# Tuning a minibinder against a Microbulbifer thioredoxin

A surface made largely of loops poses an awkward chemical problem. It mixes greasy side chains, which favour burial, with charges and exposed backbone groups, which need new partners once water is pushed aside. A helical binder has to serve both from a fairly rigid frame. Here that surface belongs to a Microbulbifer protein annotated as a thiol-disulfide isomerase or thioredoxin, and the binder has 64 residues. Every structure and outcome below is a computed prediction, and none is measured.

Target sequence: MTIIRSVACLWLAAAISACSDGAGELATIDGESIEPSGKVLLVNYWAEWCKPCREEIPELNHLAGGDAGVQVVGVNYDQLPAATIAAQAAKLGIEFPVLAAEPAGRWGQPRPEVLPTTFIIGADGEWRQTLVGPQTEESLRAALKQSRL

Starting binder: DDIYEAIFRAMKRNPGLSESEYYILLQRVLRDYFRRNGMSPSERREMRRDLDRNFDDLIRRLRQ

In the starting model, binder helix 2 sets S20 against target P134, Y23 against target C50 and P52, and I24 against target V114, V132 and G133. Further along, Q27 hydrogen-bonds to the backbone of target L115, while R31 and R35 form salt bridges with target E113. From helix 3, R45 meets target D78, and R48, R49 and D52 gather around target W49.

A script picks the swaps, all in the binder. Each candidate is built on the best design so far and compared with it.

## I24M+R28K+D52E

Swap in I24M+R28K+D52E and the binder ends up much weaker in the prediction. I24 fills a nonpolar patch on the target, R28 grazes target V114 and V132, and D52 hydrogen-bonds to the backbone of target K51. The candidate has no reliable placement, so its new contacts are unknown. Methionine and glutamate are longer and more flexible than the residues they replace, which may matter, but the blame cannot be divided. The starting design stays.

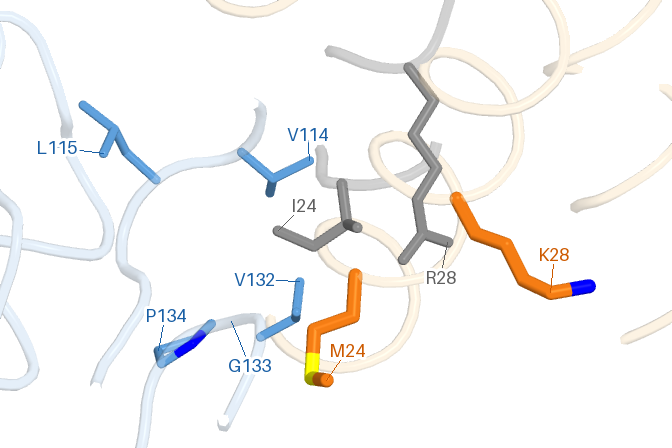
I24M and R28K near target V114, V132 and G133, with old side chains in gray, new ones in orange and target residues in blue. The close-ups each come from a single predicted structure, whose polar contacts are dashed; only those that persist from model to model count as bonds in the text.

## Q27Y+R48D+D52V

With Q27Y+R48D+D52V, the modelled association with the target seems to deteriorate sharply. No trustworthy arrangement emerges. Tyrosine is much bulkier than the glutamine that reaches the backbone of target L115, aspartate lacks the long arm that R48 lays against target W49 and Y77, and valine has no polar group to offer the backbone of target K51. Any of these could contribute.

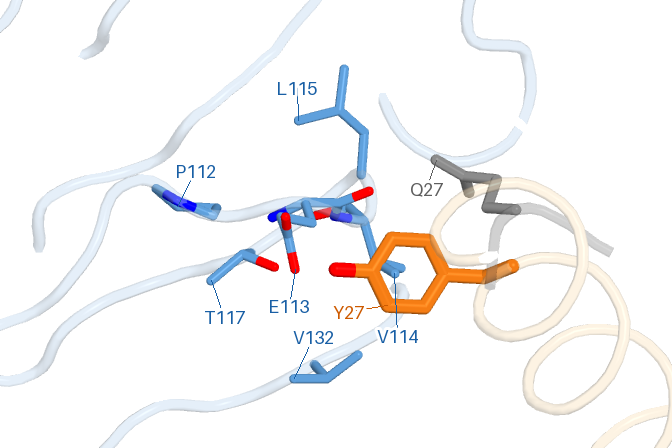
Q27Y, laid onto the earlier design's pose, near target E113, V114 and L115.

## I24L+R45Q+R48Q

Carrying I24L+R45Q+R48Q, the predicted complex appears far less stable than that of the best design so far. Its geometry is too uncertain to read. Leucine matches isoleucine in size but branches farther from the backbone, so it may sit differently on target V114 and V132. The glutamines also shorten and neutralise the helix 3 side chains that meet target D78 and W49.

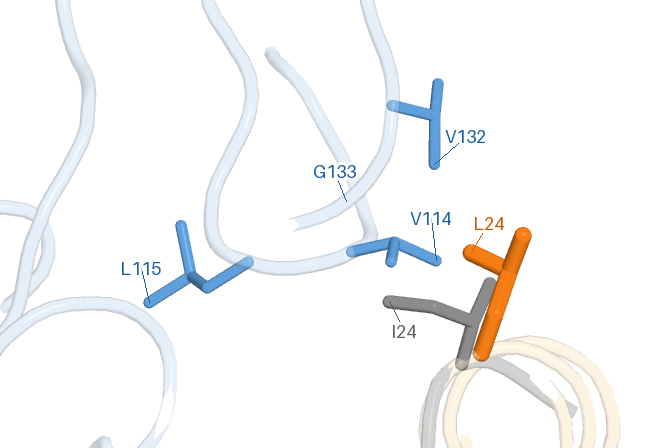
I24L, laid onto the earlier design's pose, near target V114, V132 and G133.

## R45N+R49A

Under the R45N+R49A variant, interaction with the target is predicted to be strongly disfavoured. Binder R45 normally rests against target D78, and binder R49 against target W49. Both replacements are much shorter, and the model no longer settles on a binding mode. Since helix 2 is untouched, the result suggests that helix 3 is a necessary part of the grip.

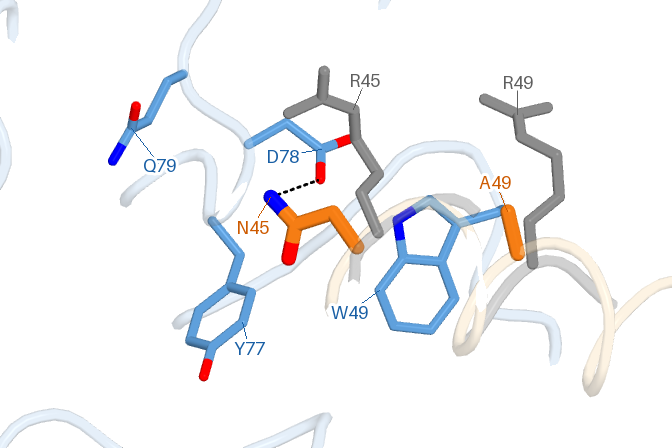
R45N and R49A near target W49, Y77 and D78.

## I24L+R45K+R48H

After I24L+R45K+R48H, the binder is expected to show a large loss in affinity. Again no dependable complex appears. Lysine preserves the positive charge facing target D78, and histidine offers a ring to target W49, yet these plausible substitutes do not suffice alongside leucine at position 24. Chemical resemblance is no guarantee of fit.

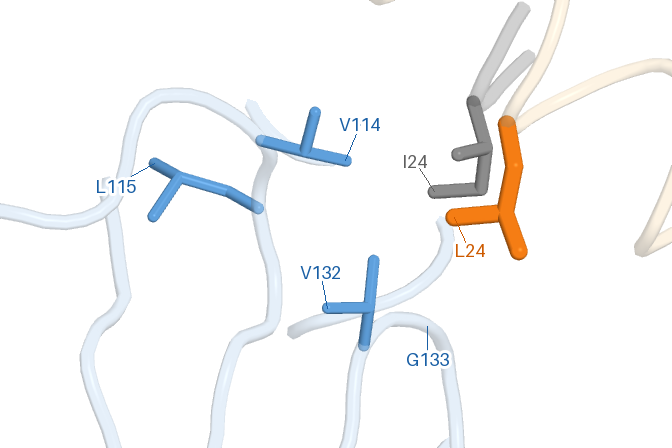
I24L near target V114, L115, V132 and G133.

## I24M+Q27I+R31H

I24M+Q27I+R31H vs. the best design so far: predicted to be much weaker. These swaps run along the binding face of helix 2, and the new contacts cannot be established. Isoleucine cannot reproduce the side-chain hydrogen bond from Q27 to target L115, and a mostly neutral histidine is a poor stand-in for the salt bridge from R31 to target E113. The starting design still stands.

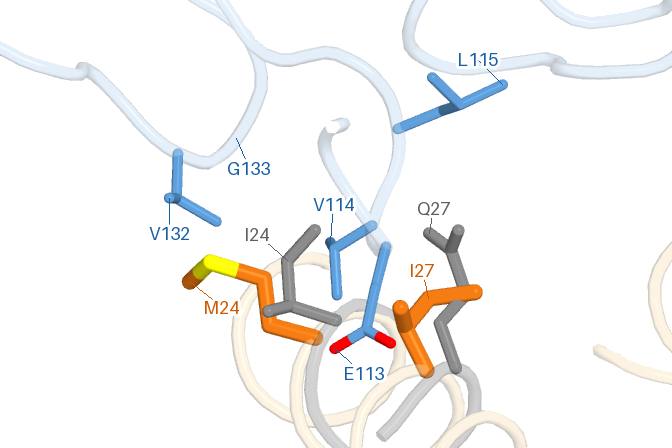
I24M and Q27I, laid onto the earlier design's pose, near target V114, L115 and V132.

## E19D+R48Y+I59L

Swap in E19D+R48Y+I59L and the result is a stronger binder in the prediction. Positions 19 and 59 make no lasting target contact before or after. At position 48 in helix 3, arginine touches target W49 and Y77, whereas tyrosine touches only W49. Elsewhere, binder R28 settles against target V114, and binder D52 gains contact with target K51 and a salt bridge to target R54.

An aromatic ring is a reasonable neighbour for tryptophan, but the gain could also come from a small shift of the whole binder. No single swap can claim it, and all three are carried forward.

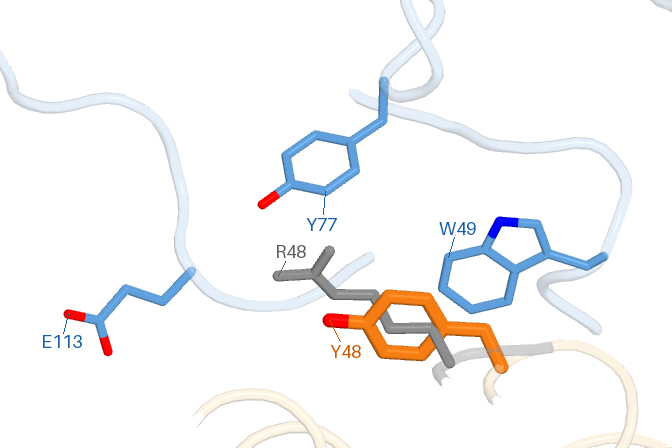
R48Y near target W49, Y77 and E113.

## Y23F+Q27M+R49S

With Y23F+Q27M+R49S, the predicted association seems to deteriorate severely. The candidate cannot be placed with any certainty. Y23, beside target P52, loses only its hydroxyl. Q27 loses the amide that bonds to target L115, and R49 loses most of the chain that covers target W49. The last two look more disruptive, though this candidate cannot separate them.

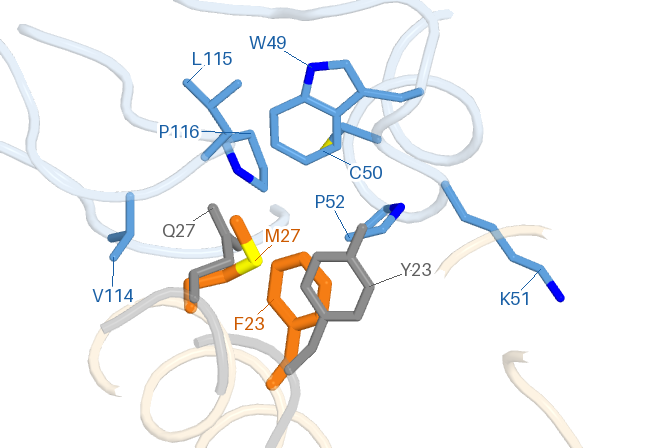
Q27M and Y23F, laid onto the earlier design's pose, near target C50, P52, V114 and L115.

## D52E

Carrying D52E, the modelled complex appears less stable than that of the best design so far. This lone swap in helix 3 keeps the charge and adds one methylene. Glutamate still bonds to the backbone of target K51 and pairs with target R54, but it leaves target W49, and binder D56 loses its salt bridge to target K51. The likely lesson concerns reach: aspartate serves these polar partners while staying close to the tryptophan. D52 is retained.

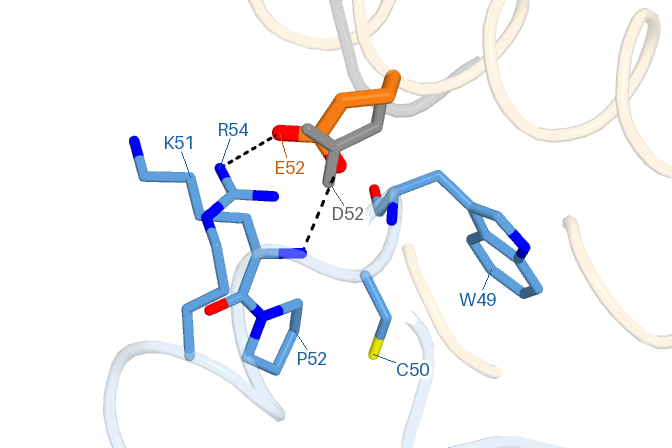
D52E near target W49, K51 and R54.

## R31N

Under the R31N variant, interaction with the target is predicted to be favoured. In the best design so far, this helix 2 arginine lies against target E113 and hydrogen-bonds to its backbone and to target Y77, but it also sits close to the positive charge of target R111. Asparagine keeps only the backbone bond to E113. Removing the repulsion while preserving that bond probably outweighs the contacts given up. R31N is carried forward.

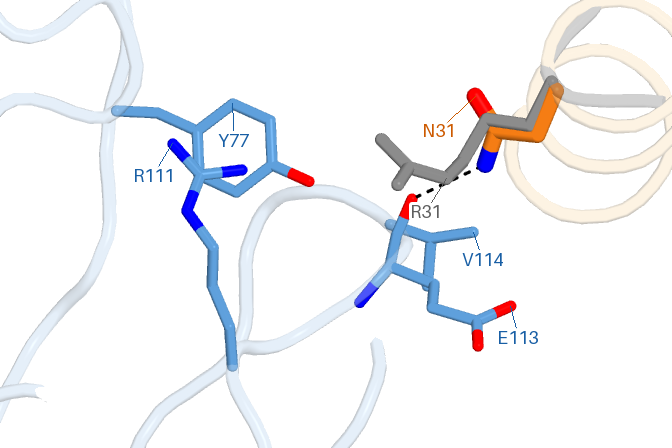
R31N near target Y77, R111 and E113.

## L26A+Y48R

After L26A+Y48R, the binder is expected to show rough parity in affinity with the best design so far. Position 26 has no persistent target contact either way. The restored R48 touches target W49 and Y77, and binder R49 gains a salt bridge to target D78. In this setting arginine appears to serve about as well as tyrosine, a caution against crediting the earlier gain to R48Y alone. Neither swap is kept.

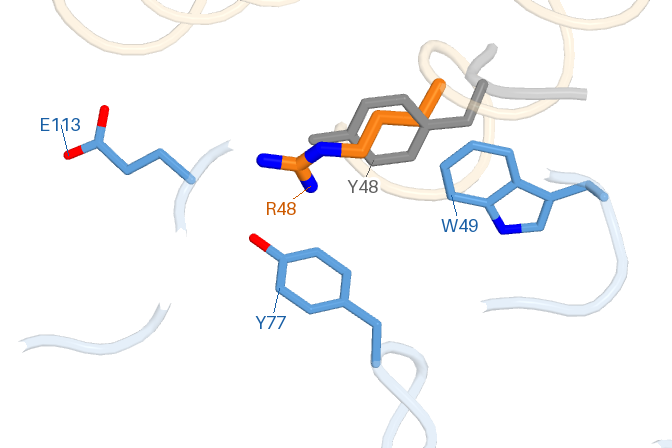
Y48R near target W49, Y77 and E113.

## N31H

N31H vs. the best design so far: predicted to be weaker. Histidine still touches target E113, but the hydrogen bond to its backbone disappears. Both arginine and asparagine make that bond, and asparagine does so without bringing a positive charge near target R111. Position 31 therefore seems to reward a well-aimed neutral donor more than simple contact. N31 stays.

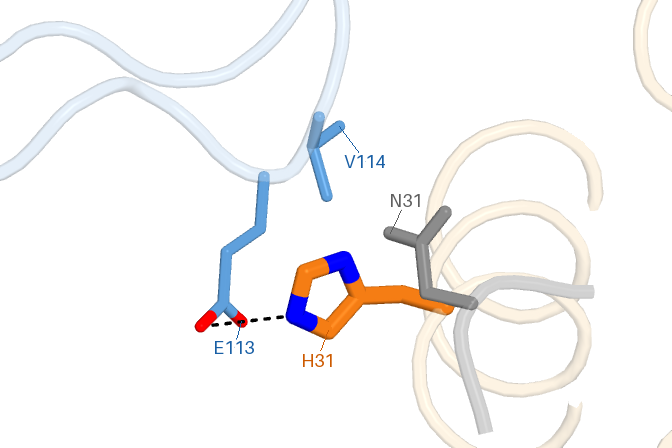
N31H near target E113 and V114.

## I24L+Q27N

Swap in I24L+Q27N and the binder ends up far weaker by prediction. Both changes look mild, yet no convincing complex forms in the model. Asparagine keeps the amide but may be too short to reach the backbone of target L115, while leucine reshapes the adjoining contact with target V114 and V132. This stretch of helix 2 seems to demand precise geometry.

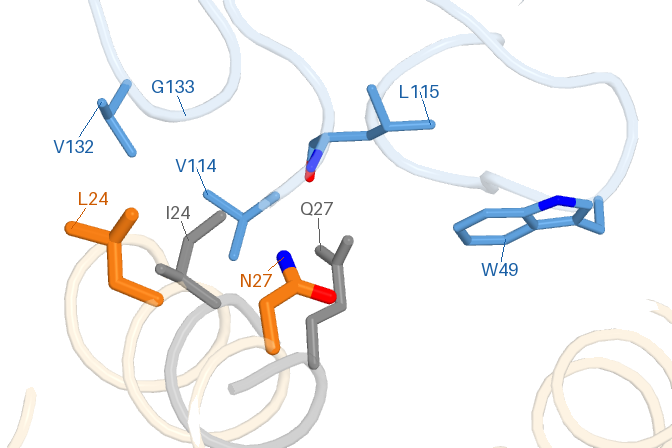
Q27N and I24L, laid onto the earlier design's pose, near target V114, L115 and V132.

## I24L+R45E+Y48H

With I24L+R45E+Y48H, the computed association seems to deteriorate greatly. The binder's position is again unresolved. Glutamate at 45 would face target D78 with a like charge, and histidine offers target W49 a smaller, more polar ring than tyrosine. With I24L also present, these remain possible causes only.

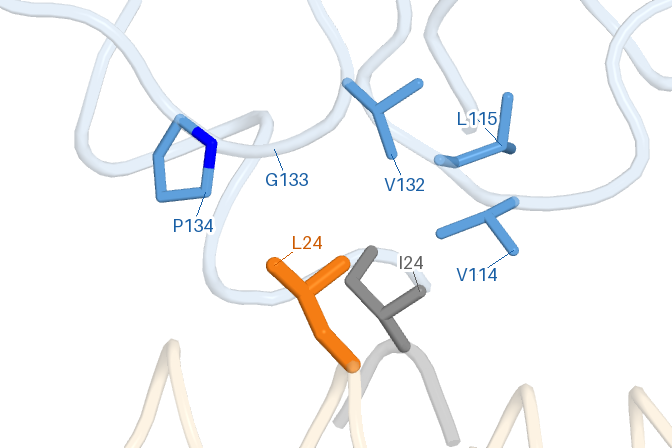
I24L near target V114, V132, G133 and P134.

## I24L+R28L+Y48P

Carrying I24L+R28L+Y48P, the predicted complex appears much less stable than that of the best design so far. Here the contacts can be read. L24 keeps target V114 and V132 but loses G133, and L28 rests on target V114, which R28 only brushes.

P48 still touches target W49, and binder L51 joins it. However, binder R49 and D52 both leave that tryptophan, and R45 leaves target D78. Proline lacks the backbone NH that a helix needs, so distortion of helix 3 is a plausible cause.

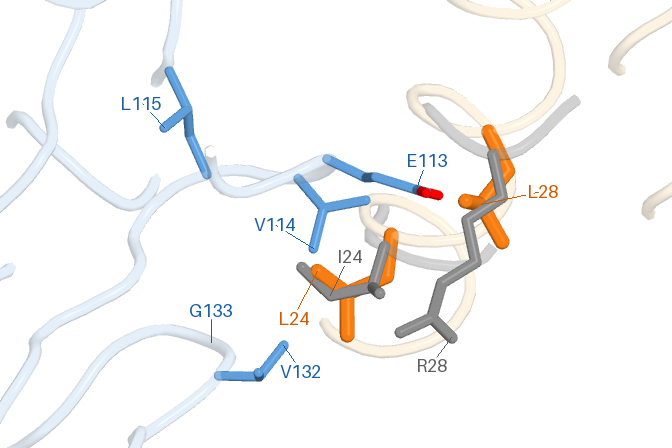
I24L and R28L near target V114, V132 and G133.

## Y48A+D52F

Under the Y48A+D52F variant, interaction with the target is predicted to be heavily disfavoured. Both new side chains touch target W49, but phenylalanine gives up the bond to the backbone of target K51 and the salt bridge to target R54. Binder I24 also slips off target V132. Added nonpolar bulk apparently cannot replace those polar links, though shrinking position 48 may share the blame.

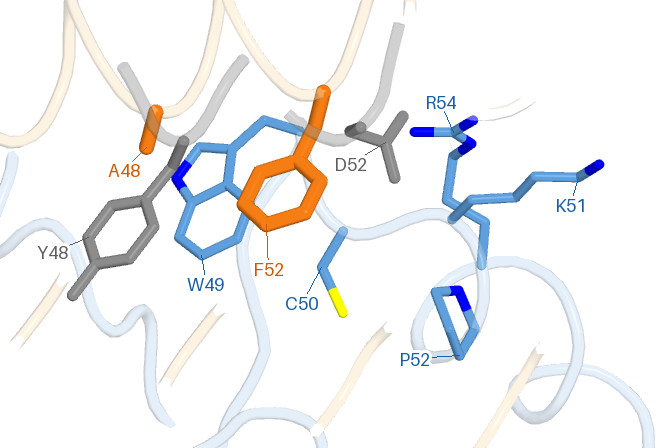
D52F and Y48A near target W49, K51 and R54.

## R49M

After R49M, the binder is expected to show about the same affinity as the best design so far. Methionine lies against target W49 just as arginine does. This suggests that binder position 49 contributes mainly a long aliphatic chain, with its charge dispensable. It also fits the poor showing of candidates with alanine or serine here, although those carry other swaps. R49 is retained.

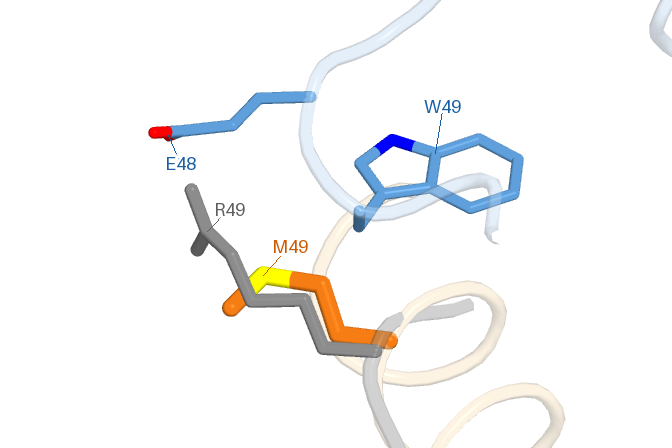
R49M near target E48 and W49.

## A6Q+L51F

A6Q+L51F vs. the best design so far: predicted to be stronger. Neither position 6 in helix 1 nor position 51 in helix 3 holds a stable target contact, before or after, so the contacts do not explain the gain. An effect on how the binder's own helices fit together is conceivable. Both swaps are carried forward.

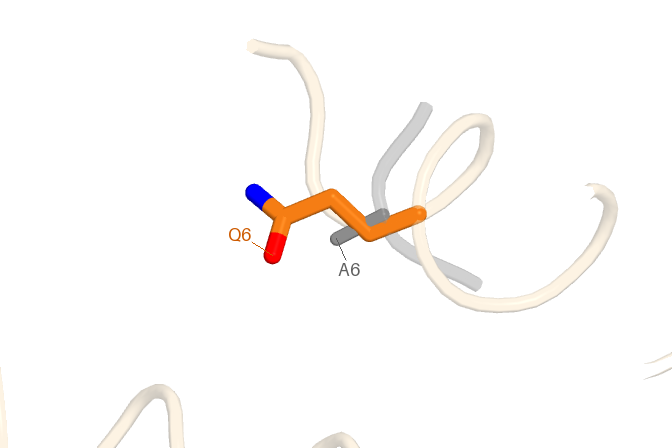
A6Q, with no target residue close enough to be drawn.

## The resulting design

The best design overall carries A6Q+E19D+R31N+R48Y+L51F+I59L. It is predicted to bind far better than the starting design, and its interface is modelled with confidence.

Final binder: DDIYEQIFRAMKRNPGLSDSEYYILLQRVLNDYFRRNGMSPSERREMYRDFDRNFDDLLRRLRQ

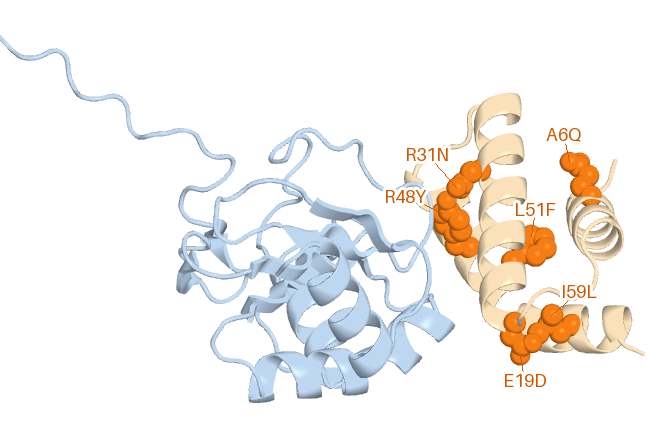
The whole final complex, with the target in pale blue, the binder in pale orange and side chains that differ from the start as orange spheres.

## What this target wants

On binder helix 2, the predictions favour S20 against target P134, Y23 against target C50 and P52, isoleucine at 24 on the patch around target V114 and V132, and glutamine at 27 bonded to the backbone of target L115. Every candidate that changes 24 or 27 fares much worse, though neither is changed alone. Position 31 does best with a small neutral donor to the backbone of target E113, leaving the salt bridge to binder R35.

On helix 3, they favour covering target W49 with large side chains: tyrosine or arginine at 48, and arginine or methionine at 49. Position 52 wants the short carboxylate of aspartate, which reaches the backbone of target K51 and the charge of target R54. Binder D56 pairs with target K51, and R45 is best left facing target D78.

The predictions argue against positive charge beside target R111, proline within helix 3, and swaps that sacrifice hydrogen bonds to the target's backbone. Above all, they favour matching length and shape at these positions, since even one extra methylene can lower the predicted affinity.